The target is a DUF2147 domain-containing protein from Hyphomicrobiales.

Target sequence: MKQAFLAAVGLALLAFPAQAQSADPSGTWLTQSGDTRVRIAKCGAVYCGTIVTSTFQKDTNNADPSLRDRAIVGVRMIWDLKSDGEGYSGQLYNPQDGKTYTGKLKVMSPTTLQLSGCVLGGLICRGQTWTKAN

Starting minibinder sequence: SELERSVRKFLKNLYKYIKDEKKKGKDTTEIEGLIEKFYELVKEIGLKKGFEELFNMLWDYFSQ

Backbone model:
């Protein structure tokens, strides 16, 4: 009788923490000032945000003079937005000052999100609350 | 006050950043100069306005 030594592979409780998924940021959002609506949606494996309506007509504060006459509607102001802990991190173009920041986004409720532009590793941020629009 | 607590917390984090940059051999003189300017401003325009100016100066310094 051959008895094979079954090495009891100890049942390691592979409690992989379920990776917490950040709440879905998709939708059309009204900026805090009420002047602009931004559609956030998947663009490949990440999220992007595109201006769909605005009270402003042109991208007049852009650092590149050749872009200043472009329509503000259609500008991609958020890109490479990917999950980062409880929220999202990506790039944020602010048409009001013509500058690009590290963007941080967190869905706060079904109808609100917080969007910040940050420098200095997140120590210095300026943010807005955006509200769900139609 | 809540403003004093918020300012103190911000400065604590900023000094930690400066300390870490010095360990890397980075020159932090300009940032430290902005902090000195903040304290001068507090004497002239008060804590709230002085801190708003510090935040704006740091924002401009790091957002370039």
């Amino acid at each position: 009788m051959k008895q094979a030594f079954l090495a009891a592979v100890g049942l390691a409780l592979l409690a992989f923490p379920a990776q917490a998924q950040s709440a879905d940021p998709s939708g059309t959002w009204l900026t805090q000032s009420g002047d602009t609506r931004v559609r956030i949606a998947k663009c490949g494996a990440v999220y992007c945000g595109t201006i769909v309506t605005s009270t402003f007509q042109k991208d007049t504060n852009n650092a590149d003079p050749s872009l200043r006459d472009r329509a503000i509607v259609g500008v991609r102001m958020i890109w490479d937005l990917k999950s980062d802990g409880e929220g999202y991190s990506g790039q944020l173009y602010n048409p009001q000052d013509g500058k690009t920041y590290t963007g941080k986004l967190k869905v706060m409720s079904p109808t609100t999100l917080q969007l910040s532009g940050c420098v200095l590793g997140g120590l210095i941020c300026r943010g807005q609350t955006w509200t769900k629009a139609n | 006050s809540e403003l004093e607590r918020s300012v103190r917390k911000f400065l604590k984090n900023l000094y930690k950043y400066i300390k870490d940059e010095k360990k890397k051999g980075k020159d932090t003189t300009e940032i430290e100069g902005l902090i000195e300017k903040f304290y001068e401003l507090v004497k002239e325009i008060g804590l709230k306005k002085g801190f708003e100016e510090l935040f704006n100066m740091l924002w401009d310094y790091f957002s370039q």

All structures and outcomes described here are computed, and none has been confirmed by experiment.

With glutamine in place of the binder's Trp59, predicted binding ends up weaker than for the starting design. From helix 3, the tryptophan packs against the target's Tyr101, Gly117, Val119, Ile124, Cys125 and Arg126, whereas the glutamine variant cannot be placed reliably on the target. A smaller, polar side chain probably cannot cover this largely nonpolar strand surface as the indole ring does.

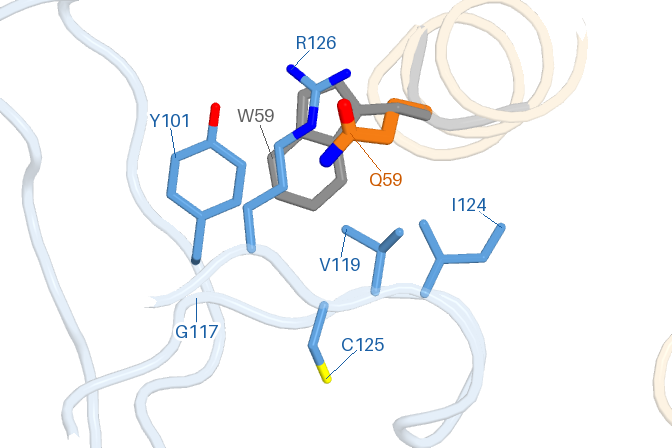
Glutamine (orange) in place of Trp59 (gray), laid onto the earlier pose, with target residues in blue, including Tyr101, Val119 and Ile124. Here and below, any dashes link polar atoms that lie close in one sampled model; a bond that most other predictions lack is treated as absent in the text.

All told, the variant with isoleucine in place of Trp59 is predicted to bind more weakly than the starting design. It too has no dependable bound arrangement. Isoleucine is hydrophobic, which suggests that the site also needs the breadth or flatness of tryptophan. The starting design remains the current lead.

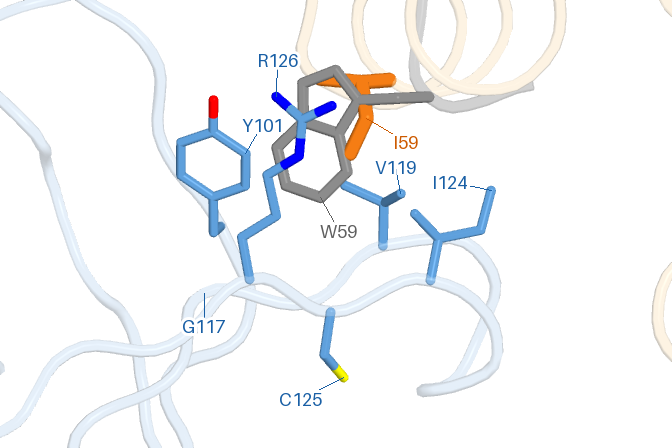
Isoleucine in place of Trp59, with target residues including Tyr101, Val119, Ile124 and Arg126.

Against the target, the form with glutamine in place of Phe55 is predicted to perform better, and it becomes the current lead. The phenylalanine, on helix 3, rests against the target's Ile124 and Arg126, which glutamine only grazes. The binder's Leu14 also loses contact with target Leu123, and its Phe62 with target Ile124. A polar amide may be a better neighbour for the charged arginine, but the contacts themselves do not explain the gain.

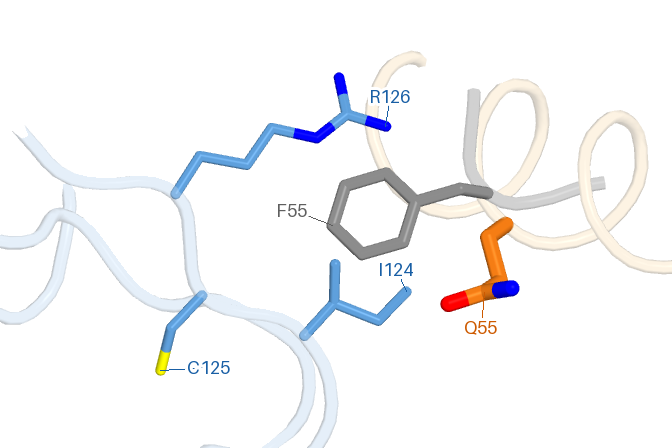
Glutamine in place of Phe55, with target Ile124, Cys125 and Arg126.

Putting tryptophan in place of Asp60 yields a weaker predicted binder than the current lead. The aspartate, on helix 3, has no consistent target partner, and the variant's position on the target is uncertain. The contacts offer no explanation, although a bulky ring might disturb the fit of the binder's adjacent Trp59.

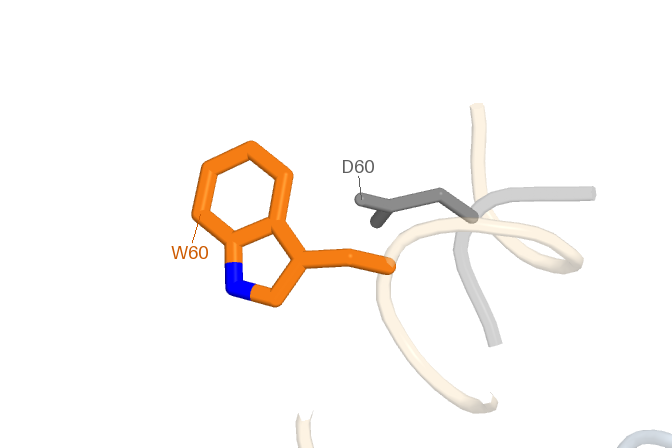
Tryptophan in place of Asp60, with no target residue near enough to be drawn.

Overall, the variant with leucine in place of Phe62 is expected to bind much like the current lead, and is not carried forward. Both side chains reach from helix 3 to the target's Val119 and Leu120, so this hydrophobic contact apparently does not require an aromatic ring.

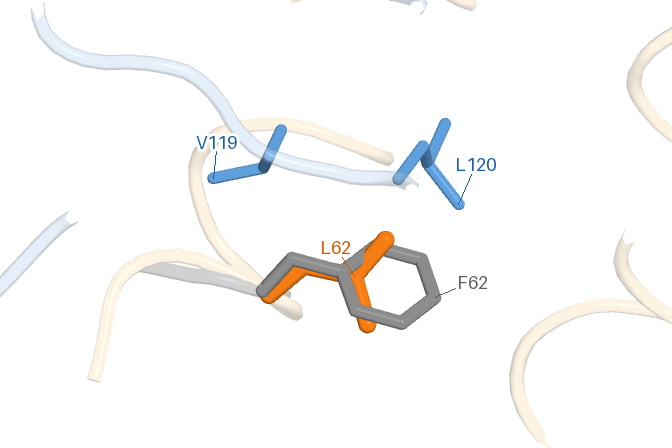
Leucine in place of Phe62, with target Val119 and Leu120.

The form with tyrosine in place of Asn13 is computed to perform on a par with the current lead, which is retained. Either residue lies on helix 1 against Leu123 of the target. The larger ring finds no new partner, which may be why it adds nothing.

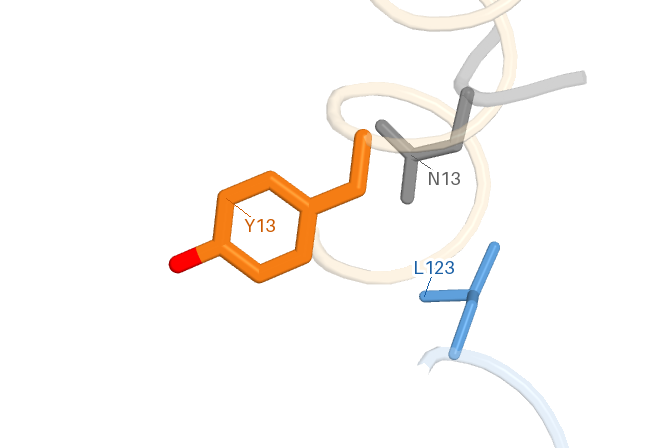
Tyrosine in place of Asn13, with target Leu123.

With glutamate in place of Asp60, predicted binding stays about the same, and the current lead keeps its aspartate. Neither acid makes lasting contact with the target. The position seems to tolerate a slightly longer side chain of the same charge, though it does not accept tryptophan.

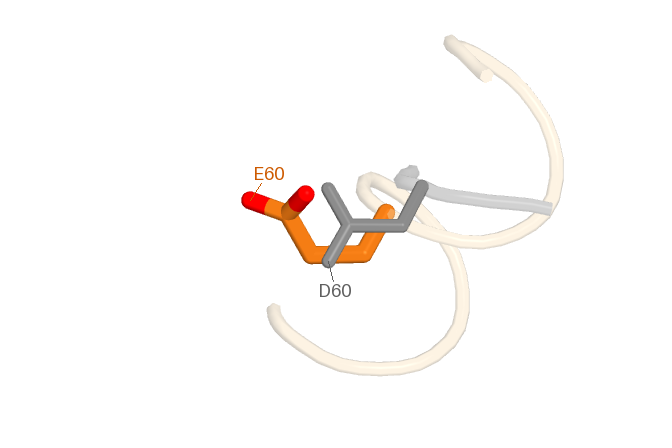
Glutamate in place of Asp60, with no target residue close enough to show.

On balance, the variant with threonine in place of Ser63 is predicted to bind more strongly, and it becomes the current lead. Near the end of helix 3, serine only brushes the target's Lys99, Tyr101 and Val119, while threonine settles against Tyr101. Threonine keeps the hydroxyl and adds a methyl group, which plausibly fills a small gap beside the aromatic ring.

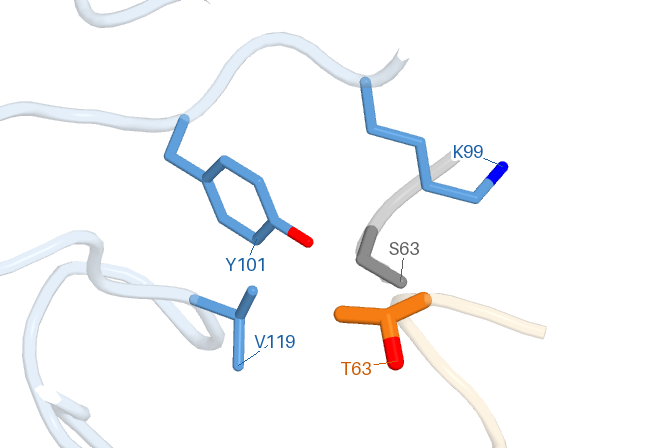
Threonine in place of Ser63, with target Lys99, Tyr101 and Val119.

The form with threonine in place of Trp59 is predicted to perform worse than the current lead and is set aside. Tryptophan's packing on the target's Tyr101, Val119, Ile124 and Arg126 dwindles to glancing contact, and Cys125 is no longer reached. Elsewhere, binder Gln55 gains packing on target Ile124, while target Lys99 forms a salt bridge with binder Asp60 and meets binder Thr63. These additions apparently cannot make up for the missing indole.

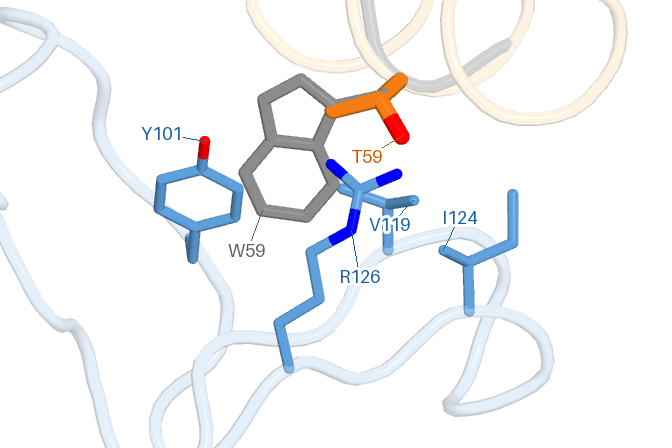
Threonine in place of Trp59, with the earlier binder laid onto the new pose beside target Tyr101, Val119, Ile124 and Arg126.

Introducing tyrosine in place of Thr63 leaves a far weaker predicted binder than the current lead. Tyrosine still meets the target's Tyr101 and also reaches its Asp97, so touching more of the target is no guarantee of improvement. The ring may be too large for a space that suits threonine, or may hinder solvation of the aspartate.

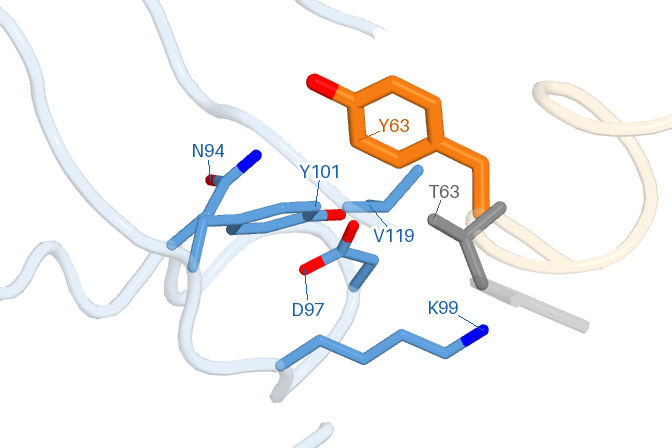
Tyrosine in place of Thr63, with target residues including Asp97, Lys99 and Tyr101.

All told, the variant with valine in place of Phe10 binds more strongly in the prediction and becomes the current lead. On helix 1, phenylalanine contacts the target's Leu123 and Ile124, whereas valine keeps only Leu123. The binder's Lys9, Asn13 and Gln55 gain packing on target Leu123, Leu120 and Ile124, respectively, while its Tyr17 and Leu58 lose contact with Leu120. The smaller side chain may let the helices settle differently against these hydrophobic residues.

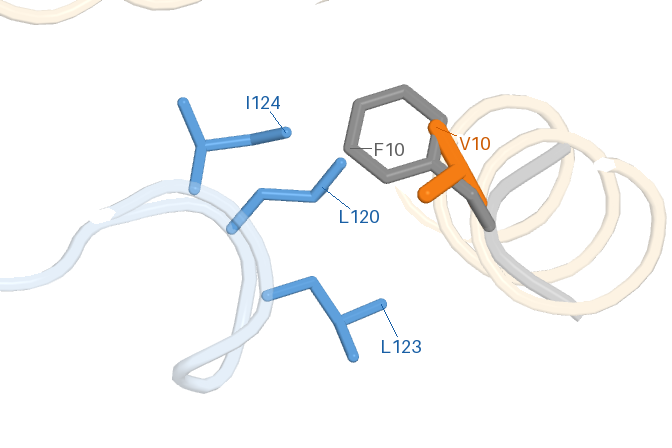
Valine in place of Phe10, with the earlier binder laid onto the new pose beside target Leu120, Leu123 and Ile124.

Against the target, the form with alanine in place of Asn13 and isoleucine in place of Phe62 is predicted to outperform the current lead, and both substitutions are carried forward. Asparagine touches the target's Leu120 and Leu123, and alanine only Leu120. Isoleucine preserves phenylalanine's packing on target Val119 and Leu120. The binder's Tyr17 regains contact with Leu120 as its Leu14 loses it. Alanine favors helices and isoleucine suits aliphatic neighbours, but neither substitution is tested alone, so the gain belongs to the pair.

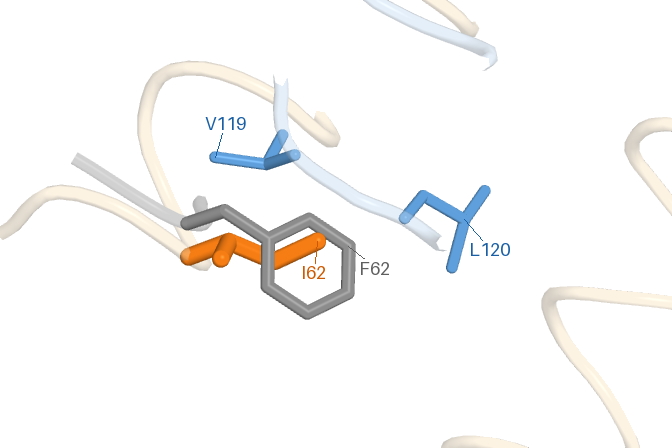
Isoleucine in place of Phe62, with target Val119 and Leu120.

With phenylalanine in place of Lys9, predicted binding ends up far weaker than for the current lead. The lysine, on helix 1, lies against target Leu123, which the ring scarcely reaches. Binder Ala13 shifts from target Leu120 to Leu123, and binder Thr63 trades its packing on target Tyr101 for a backbone hydrogen bond to target Lys99. Lysine's flexible chain may fit where a rigid ring unsettles both helices.

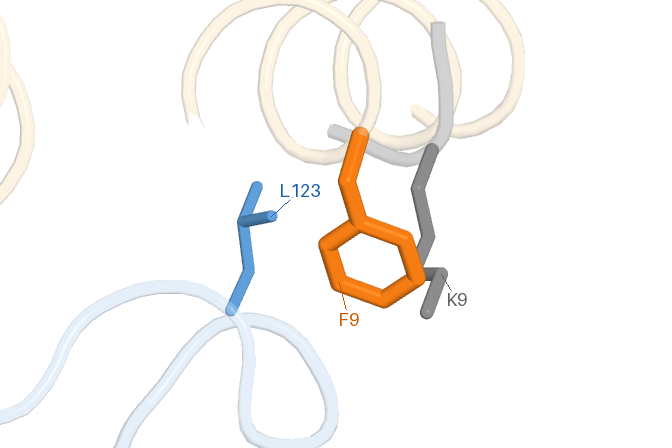
Phenylalanine in place of Lys9, with target Leu123.

The variant with valine in place of Trp59 is expected to bind far more weakly than the current lead. Tryptophan's broad contact across the target's strands gives way to a complex that cannot be modelled with confidence. Like the other replacements here, valine is probably too small to span that surface.

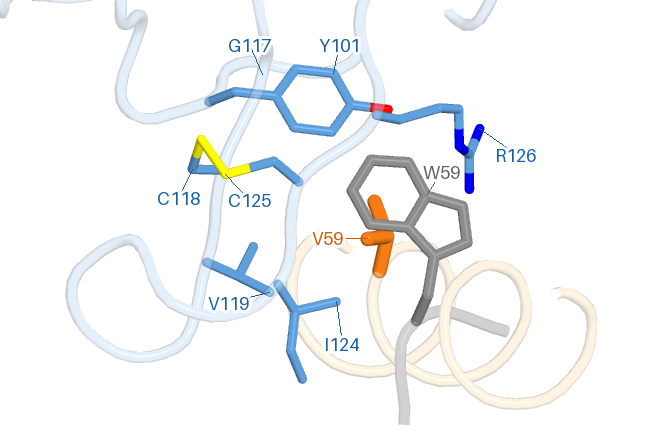
Valine in place of Trp59, with target residues including Tyr101, Val119, Ile124 and Arg126.

The form with arginine in place of Asn56 and methionine in place of Thr63 is predicted to perform far worse than the current lead. In the lead, these helix 3 residues respectively hydrogen-bond to target Arg126 and pack against target Tyr101, whereas the variant has no trustworthy placement. The new arginine could repel Arg126, and methionine could crowd Tyr101, but their effects cannot be separated.

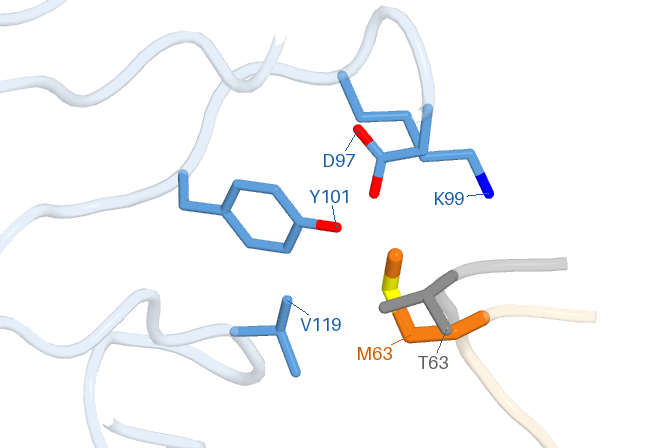
Methionine in place of Thr63, with target Asp97, Lys99, Tyr101 and Val119.

Putting glutamine in place of Leu14 leaves predicted binding about level with the current lead, which stands. Both side chains, on helix 1, only skim Leu120 in the target's loop, so polarity here probably matters little to the interface.

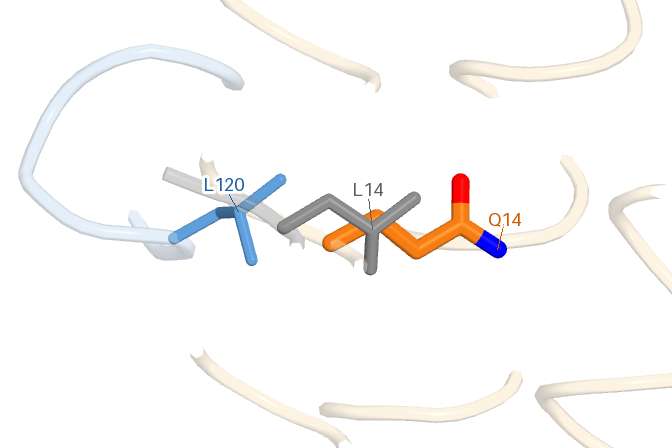
Glutamine in place of Leu14, with target Leu120.

The best design overall carries Val10, Ala13, Gln55, Ile62 and Thr63. Its interface is modelled with confidence, and its predicted binding is far better than that of the starting design.

Final sequence: SELERSVRKVLKALYKYIKDEKKKGKDTTEIEGLIEKFYELVKEIGLKKGFEELQNMLWDYITQ

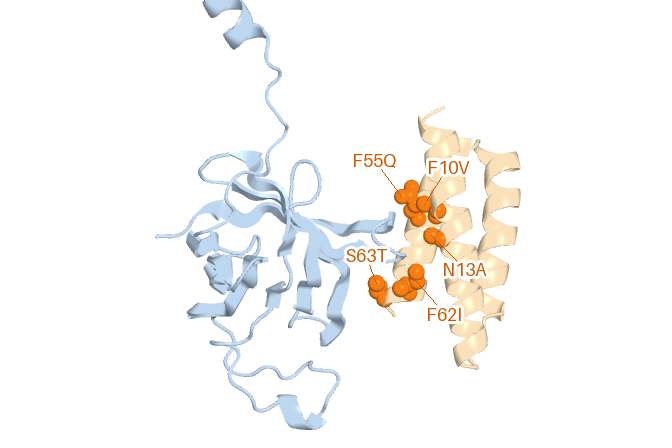
The whole final complex, with the target in pale blue, the binder in pale orange and side chains that differ from the start as orange spheres.

Against this target, the predictions favor a binder built around Trp59, whose broad ring covers the strand surface around the target's Tyr101, Val119 and Ile124. Along the same helix they favor moderately sized side chains: glutamine at 55 and leucine at 58 against target Ile124, a hydrophobic residue at 62 against target Val119 and Leu120, and threonine at 63 against target Tyr101. Binder Asn56 hydrogen-bonds to target Arg126, and binder Gln64 makes a backbone hydrogen bond to target Lys99, though neither these nor Leu58 is tested alone. On helix 1, the favored arrangement sets Lys9 and a compact Val10 against target Leu123, with Ala13 and Tyr17 against target Leu120.

The predictions argue against smaller residues at binder position 59, against the large aromatics tried at 9, 60 and 63, and against pairing arginine at 56 with methionine at 63. In general, they favor a single large anchor with compact or flexible side chains around it.